# Designing a minibinder for a Nevskiaceae acyl carrier protein

The target, an acyl carrier protein from Nevskiaceae: MSTPTQAEIFEQIKVLLVELFETDPAKITLEAKLYEDLEIDSIDAIDLILKLKDYTGKKVRPEDFKHVRSVNDVVVAVESLFAAVPATPSSPQ

The starting 90-residue binder: SRRAIREGIRILEEMRRLASNRDMRRAIDQARDILEEARDAGRLTRREIQRVRRLTRQIFYYLMYYEEDEEDQRRLERLLARFIRTIFRR

Predicted starting complex, target first:
């Protein structure tokens, strides 16, 4: 199957934020800041990252999310994980 | 709460049994020691909460970078997620 679009990724992230943190869906926009707008701190982010690992089926490293601040940043990080090869072999180019 | 602290201790003990990395085990032991003292007092102080938060991030780091067995890694991930929800849930 093909990789999901950014819109599909966003909808999945929205589902996870509601499921994990009971975040008000109306507050979940691409521009929303995880900490300032949605009250998701760095510890909460670990739970989210682990769920995103399950969702993508990809190897995740802490640096993949190091600079993530907004919901859009999460979408982009997840999109990049889908573009990546499994963790062990060299990447096809 | 004291119940949440006891459950957090149990989760850390299970994680310790699975952890293959010495630094990860050390971080787990330090977090457990803090929770054991807090259990006797019935609450975590602000300083203790901040220390456990830092240790939790260290455990995450070691888990993601250094745990080689995929099944153990998935079990540790589930335990870590449960620990976070048990100790830091609002």
């Amino acid at each position: 199957m093909s990789t999901p679009t950014q819109a599909e990724i966003f909808e999945q992230i929205k589902v996870l934020l509601v499921e994990l943190f009971e975040t008000d869906p109306a507050k979940i926009t691409l521009e929303a800041k995880l900490y300032e707008d949605l009250e998701i701190d760095s510890i909460d982010a670990i739970d989210l990252i682990l769920k995103l690992k399950d969702y993508t089926g990809k190897k995740v490293r802490p640096e993949d999310f190091k600079h993530v601040r907004s919901v859009n940043d999460v979408v982009v990080a997840v999109e990049s994980l889908f573009a990546a090869v499994p963790a062990t072999p060299s990447s096809p180019q | 709460s004291r119940r949440a602290i006891r459950e957090g201790i149990r989760i850390l003990e299970e994680m310790r049994r699975l952890a293959s990395n010495r630094d990860m085990r050390r971080a787990i032991d330090q977090a457990r020691d803090i929770l054991e003292e807090a259990r006797d007092a019935g609450r975590l102080t602000r300083r203790e909460i901040q220390r456990v938060r830092r240790l939790t991030r260290q455990i995450f780091y070691y888990l993601m970078y250094y745990e080689e067995d995929e099944e153990d890694q998935r079990r540790l991930e589930r335990l870590l997620a449960r620990f976070i929800r048990t100790i830091f849930r609002r």

The site centers on a target helix bearing the hydrophobic Ile43, Ile46, Ile49 and Leu50, with Pro62 nearby. Charged target residues border this patch, including Asp41, Asp47, Lys53 and Lys59. The binder meets it mainly with its third and fourth helices, laying its Phe60 across the hydrophobic surface.

All structures and binding effects here are model predictions, not experimental findings. Each step makes substitutions in the incumbent, the best binder so far.

## Step 1: Thr56 to Val, Met64 to Gln

The variant with Thr56 to Val and Met64 to Gln is predicted to underperform the incumbent, the starting design, by a wide margin. Both helix 3 positions keep their partners, target Ile43 and Pro62 respectively, while binder Tyr65 stops packing against target Glu63. These modest changes do not explain so large a drop. Neither substitution is kept.

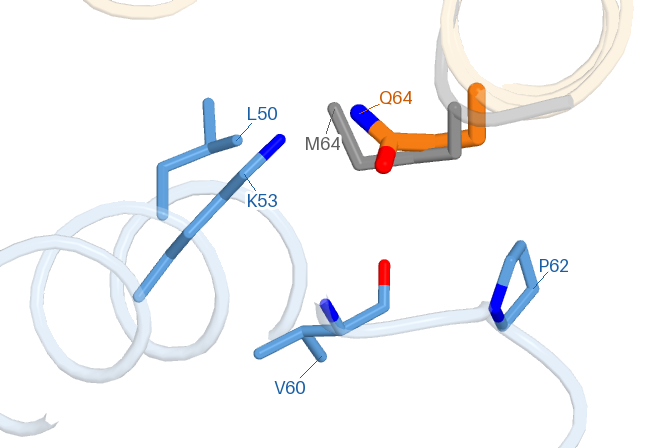
Met64 to Gln, with the old side chain gray, the new one orange, and target Leu50, Lys53, Val60 and Pro62 blue. Here and below, any dashes link polar atoms that lie close in one sampled model; only those that persist from model to model count as bonds in the text.

## Step 2: Tyr65 to Asp, Arg89 to Lys

With Tyr65 to Asp and Arg89 to Lys, the binder's predicted grip stays about the same. Position 65 gives up its contacts with target Pro62 and Glu63, and loop position 89 its hydrogen bond to the target's Leu20 backbone. A new salt bridge from binder Glu67 to target Lys59 may compensate. The incumbent stays.

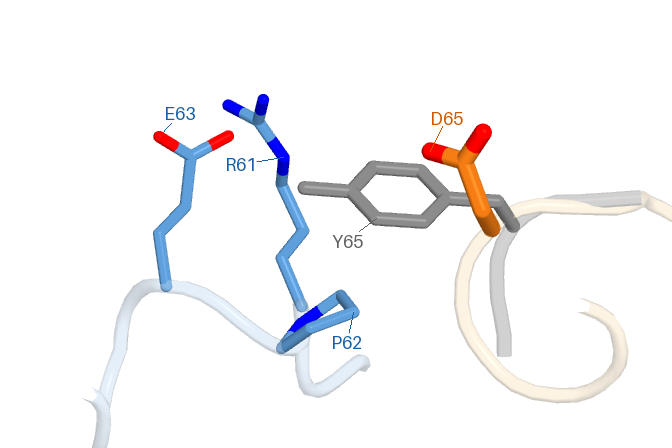
Tyr65 to Asp beside target Arg61, Pro62 and Glu63.

## Step 3: Met64 to Gln, Tyr65 to Lys, Glu77 to Asp

Combining Met64 to Gln, Tyr65 to Lys and Glu77 to Asp is likely an improvement. Gln64 adds a hydrogen bond to target Lys53, and Lys65 replaces tyrosine's packing and hydrogen bond with a salt bridge to target Glu63. On helix 4, the shorter Asp77 keeps its salt bridge to target Lys53 but no longer crowds the like-charged target Asp54. Binder Arg57, Gln73 and Leu80 also gain contacts.

All three substitutions are carried forward and share the credit. Gln64 also appears in step 1, so its effect may depend on its companions.

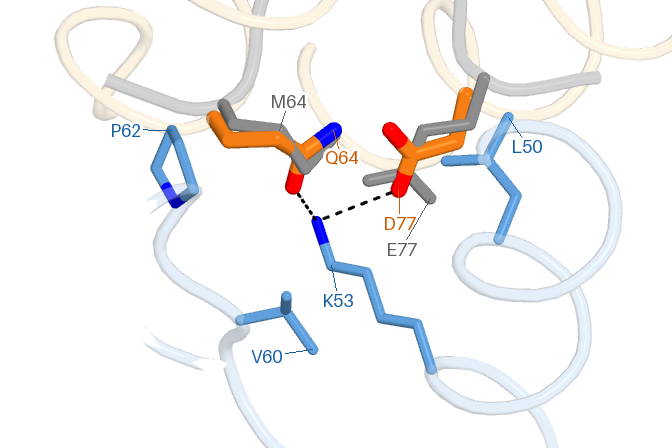
Met64 to Gln and Glu77 to Asp near target Leu50, Lys53, Val60 and Pro62.

## Step 4: Arg53 to Gln, Arg89 to Lys

Compared with the incumbent, Arg53 to Gln with Arg89 to Lys produces roughly equivalent predicted binding. Gln53, on helix 3, still rests on target Ile43 but loses the salt bridge to target Asp41. Lys89 sheds arginine's contacts with target Leu20, Phe21 and Asp47. These peripheral interactions seem dispensable, perhaps because water competes for exposed charges. The incumbent stays.

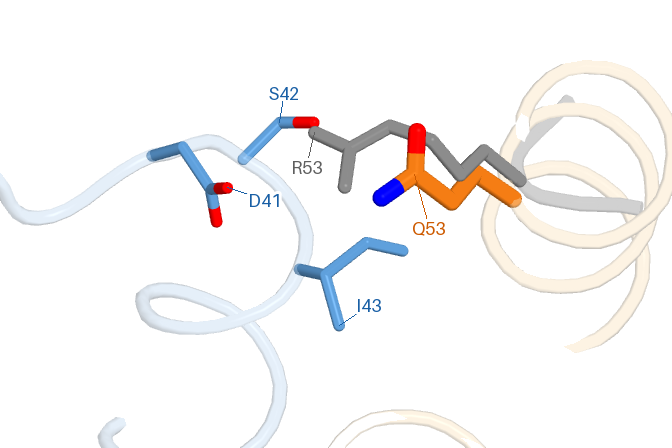
Arg53 to Gln beside target Asp41, Ser42 and Ile43.

## Step 5: Asp77 to Ser, Leu80 to Ile

The variant with Asp77 to Ser and Leu80 to Ile falls far short of the incumbent in predicted binding. Both original residues lie against target Leu50, and Asp77 also pairs with target Lys53. Serine lacks that charge, and isoleucine branches closer to the backbone. Either could matter, but the complex is too uncertain to assign new contacts. Both are dropped.

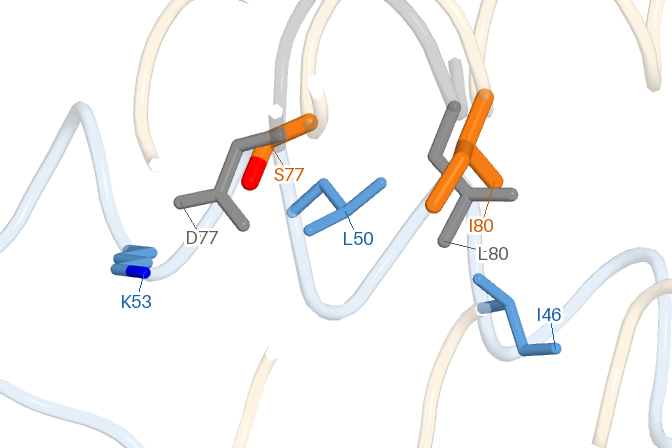
Asp77 to Ser and Leu80 to Ile near target Ile46, Leu50 and Lys53.

## Step 6: Gln73 to Trp, Ala81 to Ile

Given Gln73 to Trp and Ala81 to Ile, the binder's hold is expected to loosen sharply. In the incumbent's helix 4, Gln73 hydrogen-bonds to target Lys53, and Ala81 only grazes target Asp47 and Leu50. Added bulk may obstruct the fit, although no reliable binding arrangement emerges to show how. The pair is discarded.

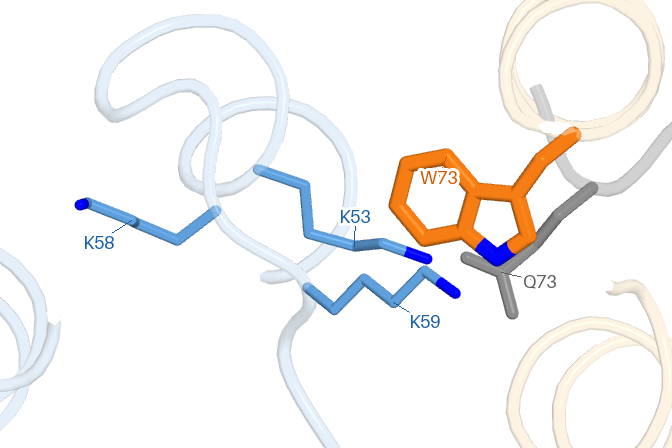
Gln73 to Trp near target Lys53, Lys58 and Lys59.

## Step 7: Gln64 to Ile, Gln73 to Glu

Gln64 to Ile with Gln73 to Glu is a predicted gain. Ile64 gives up the hydrogen bond to target Lys53 but offers a nonpolar surface to target Pro62. Glu73 exchanges a hydrogen bond for salt bridges to target Lys53 and Lys59, and binder Glu67 gains a backbone hydrogen bond with that same Lys59. Each new side chain plausibly suits its surroundings, though neither is tested alone. Both enter the incumbent.

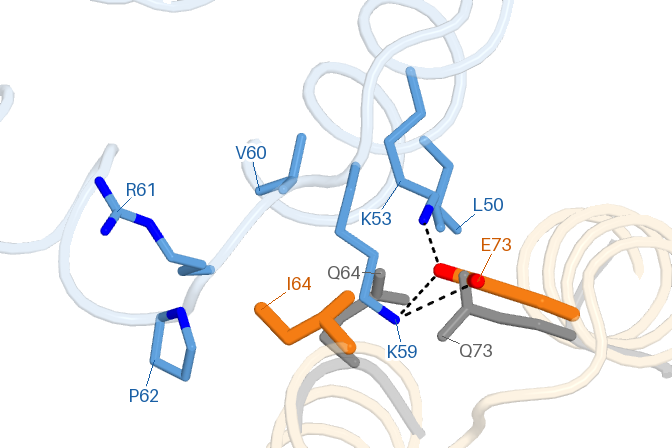
Gln64 to Ile and Gln73 to Glu among target Leu50, Lys53, Lys59 and Pro62.

## Step 8: Tyr61 to Ser, Phe88 to Tyr

Against the incumbent, Tyr61 to Ser with Phe88 to Tyr gives looser predicted binding. The small Ser61 on helix 3 loses tyrosine's contact with target Pro62, and binder Lys65, which by now packs there too, lets go. Tyr88, on helix 4, still meets target Ile43. Uncovering the proline is a plausible cause, but the added hydroxyl at 88 may contribute. Neither is kept.

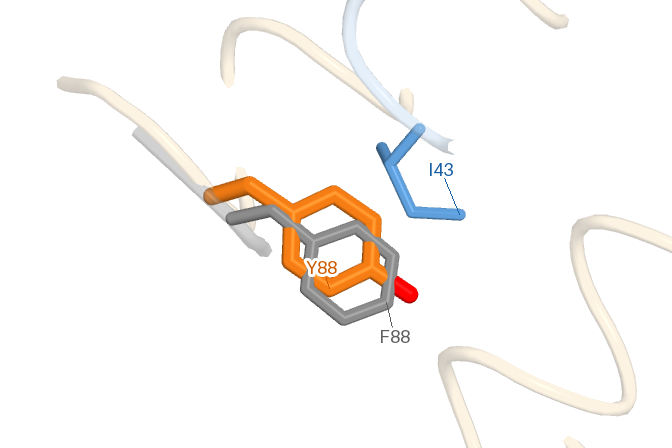
Phe88 to Tyr beside target Ile43.

## Step 9: Asp29 to Ala, Arg57 to Glu

The variant with Asp29 to Ala and Arg57 to Glu outperforms the incumbent in predicted binding. Glu57, on helix 3, keeps arginine's packing on target Ile46 and forms a hydrogen bond to target Ser42, which the incumbent lacks. Binder Ile84 gains contact with target Asp47. Position 29 makes no lasting target contact in either form, but alanine could help by stabilizing helix 2. Both are carried forward.

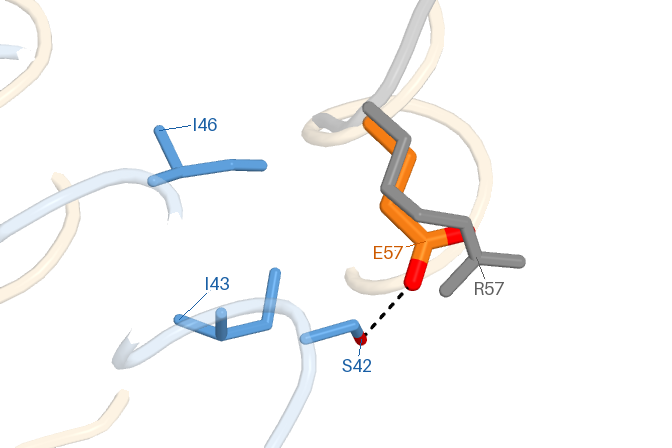
Arg57 to Glu near target Ser42, Ile43 and Ile46.

## Step 10: Lys65 to His, Ala81 to Gly

With Lys65 to His and Ala81 to Gly present, the predicted hold loosens. His65 packs on target Pro62 as lysine does, and position 81 still only brushes target Asp47 and Leu50. The contacts offer no explanation, although glycine's flexibility may destabilize helix 4. The incumbent stays.

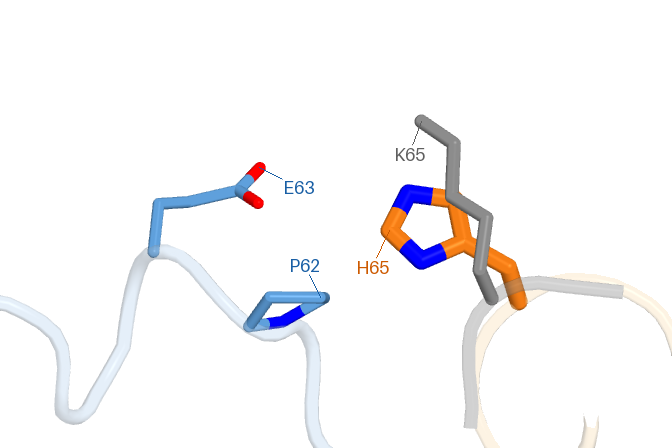
Lys65 to His beside target Pro62 and Glu63.

## Step 11: Glu73 to Tyr, Phe88 to His

Glu73 to Tyr with Phe88 to His is likely a setback. Tyr73 forfeits the salt bridges to target Lys53 and Lys59 and finds no stable partner. His88 remains on target Ile43, but with a more polar ring. Either change could account for the decline, and both are dropped.

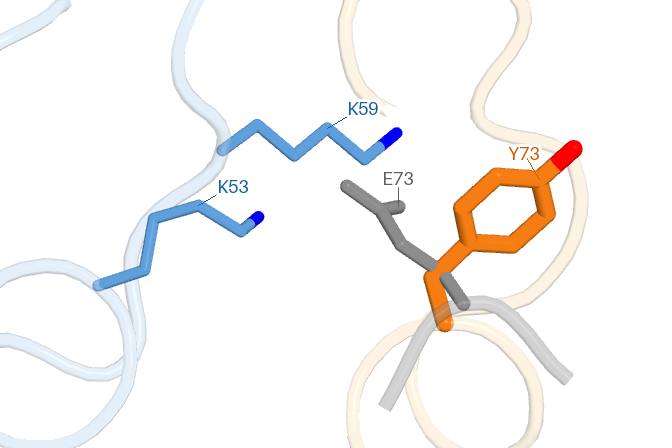
Glu73 to Tyr near target Lys53 and Lys59.

## Step 12: Lys65 to Tyr, Ala81 to Gly

Relative to the incumbent, Lys65 to Tyr with Ala81 to Gly produces much looser predicted binding. Tyr65 extends its packing from target Pro62 to Arg61 and hydrogen-bonds to target Glu63, while binder Ile64 and Arg78 also gain contacts. However, binder Tyr61 leaves target Pro62, and binder Glu67 loses its bond with target Lys59.

Step 10 shares Gly81, so tyrosine appears to suit this background less well than histidine, perhaps because it disturbs its neighbors. The variant is set aside.

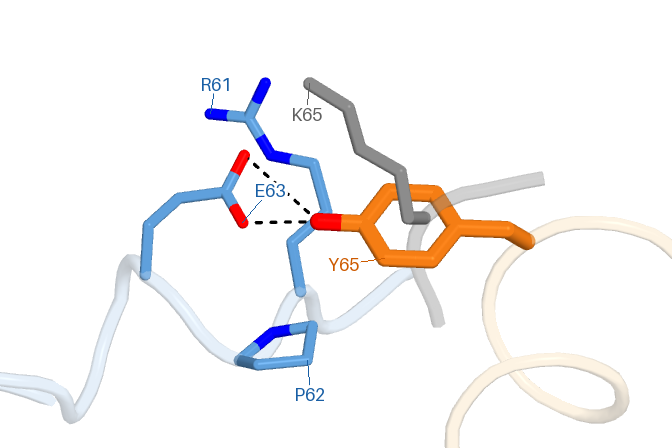
Lys65 to Tyr beside target Arg61, Pro62 and Glu63.

## Step 13: Glu73 to Asp, Ile84 to Trp

The variant with Glu73 to Asp and Ile84 to Trp trails the incumbent badly in predicted binding. Aspartate keeps the charge but may not reach target Lys53 and Lys59 as glutamate does. Tryptophan may be too large where helix 4 sets Ile84 against target Ile43, Ile46 and Asp47. The binder cannot be placed with confidence, so both explanations are tentative. Neither substitution survives.

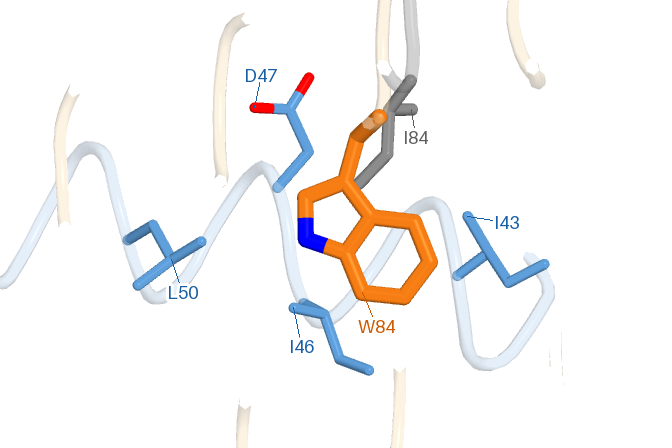
Ile84 to Trp near target Ile43, Ile46, Asp47 and Leu50.

## Step 14: Lys65 to Leu, Ala81 to Leu, Arg85 to Ala

Given Lys65 to Leu, Ala81 to Leu and Arg85 to Ala, the binder's hold is expected to weaken. Leu81 packs on target Asp47, Leu50 and Lys51, and binder Arg89 gains contacts. However, Leu65 scarcely reaches target Pro62, and target Asp47 loses both binder Ile84 and a faint contact from position 85. The new packing, partly against charged residues, apparently fails to compensate. The incumbent stays.

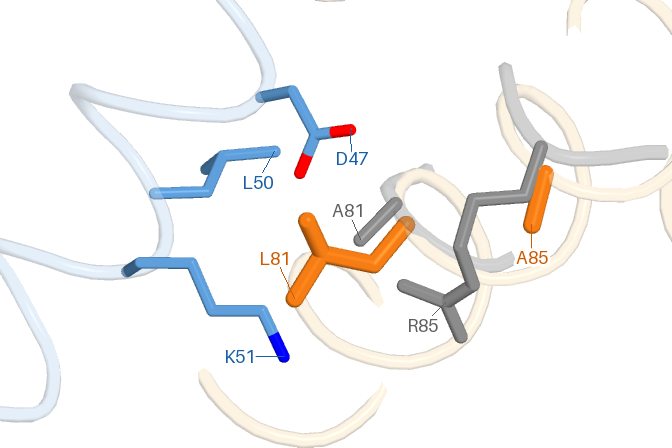
Ala81 to Leu and Arg85 to Ala near target Asp47, Leu50 and Lys51.

## Step 15: Leu80 to Pro, Arg90 to Met

Leu80 to Pro with Arg90 to Met is likely a major setback. Pro80 keeps only a marginal contact with target Leu50. Binder Asp77 stops packing on target Leu50 and Lys53 and approaches the like-charged target Asp54. Terminal position 90 has no steady partner either way, which suggests that proline, lacking a backbone amide hydrogen, distorts helix 4. Both are discarded.

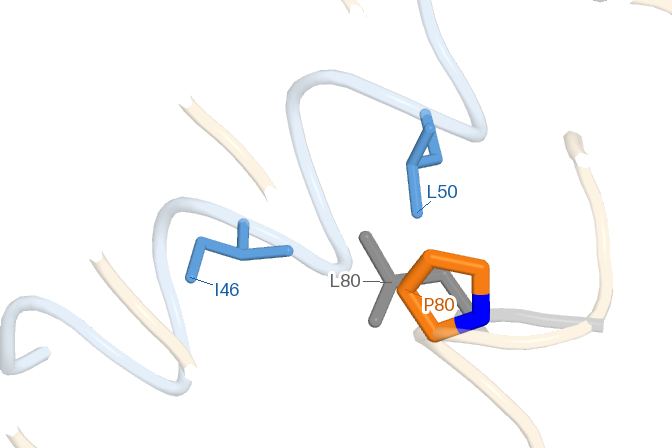
Leu80 to Pro near target Ile46 and Leu50.

## Step 16: Arg53 to Phe, Phe88 to Leu

Compared with the incumbent, Arg53 to Phe with Phe88 to Leu gives far weaker predicted binding. Both positions still touch target Ile43, but the salt bridge to target Asp41 disappears, as does binder Ile84's contact with target Asp47. Step 4 tolerates losing that bridge, so a poorer fit around the target's Ile43 is the likelier cause. Neither is kept.

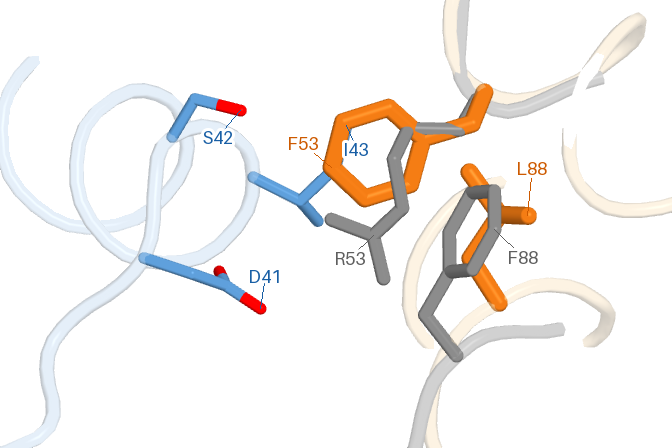
Arg53 to Phe and Phe88 to Leu around target Asp41, Ser42 and Ile43.

## The final design

The best design overall, from step 9: SRRAIREGIRILEEMRRLASNRDMRRAIAQARDILEEARDAGRLTRREIQRVRRLTEQIFYYLIKYEEDEEDERRLDRLLARFIRTIFRR

It differs from the start at Ala29, Glu57, Ile64, Lys65, Glu73 and Asp77. Its predicted binding is far better, and its interface is modelled with confidence.

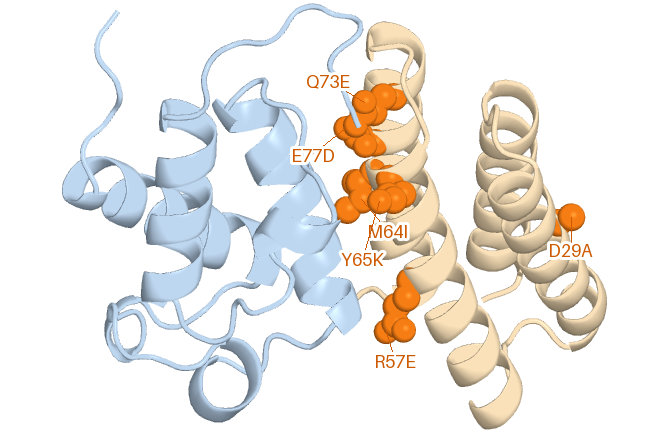
The final complex, with the target pale blue, the binder pale orange and side chains that differ from the start as orange spheres.

## What this target wants from a binder

The predictions favor a close-fitting hydrophobic center, with binder Phe60, Leu80, Ile84 and Phe88 covering the target's Ile43, Ile46, Ile49 and Leu50, supported by binder Thr56. Binder Tyr61, Ile64 and Lys65 supply nonpolar surface for target Pro62.

At the rim, they favor acids of suitable length: binder Glu73 between target Lys53 and Lys59, Asp77 paired with target Lys53 but clear of target Asp54, and Glu57 bonded to target Ser42. Salt bridges from binder positions 53 and 89 appear optional.

They disfavor proline or glycine within helix 4, aromatic rings at binder position 73, bulkier residues at 81 and 84, and replacements for Phe88. Because every step combines substitutions, these preferences for individual positions remain inferences.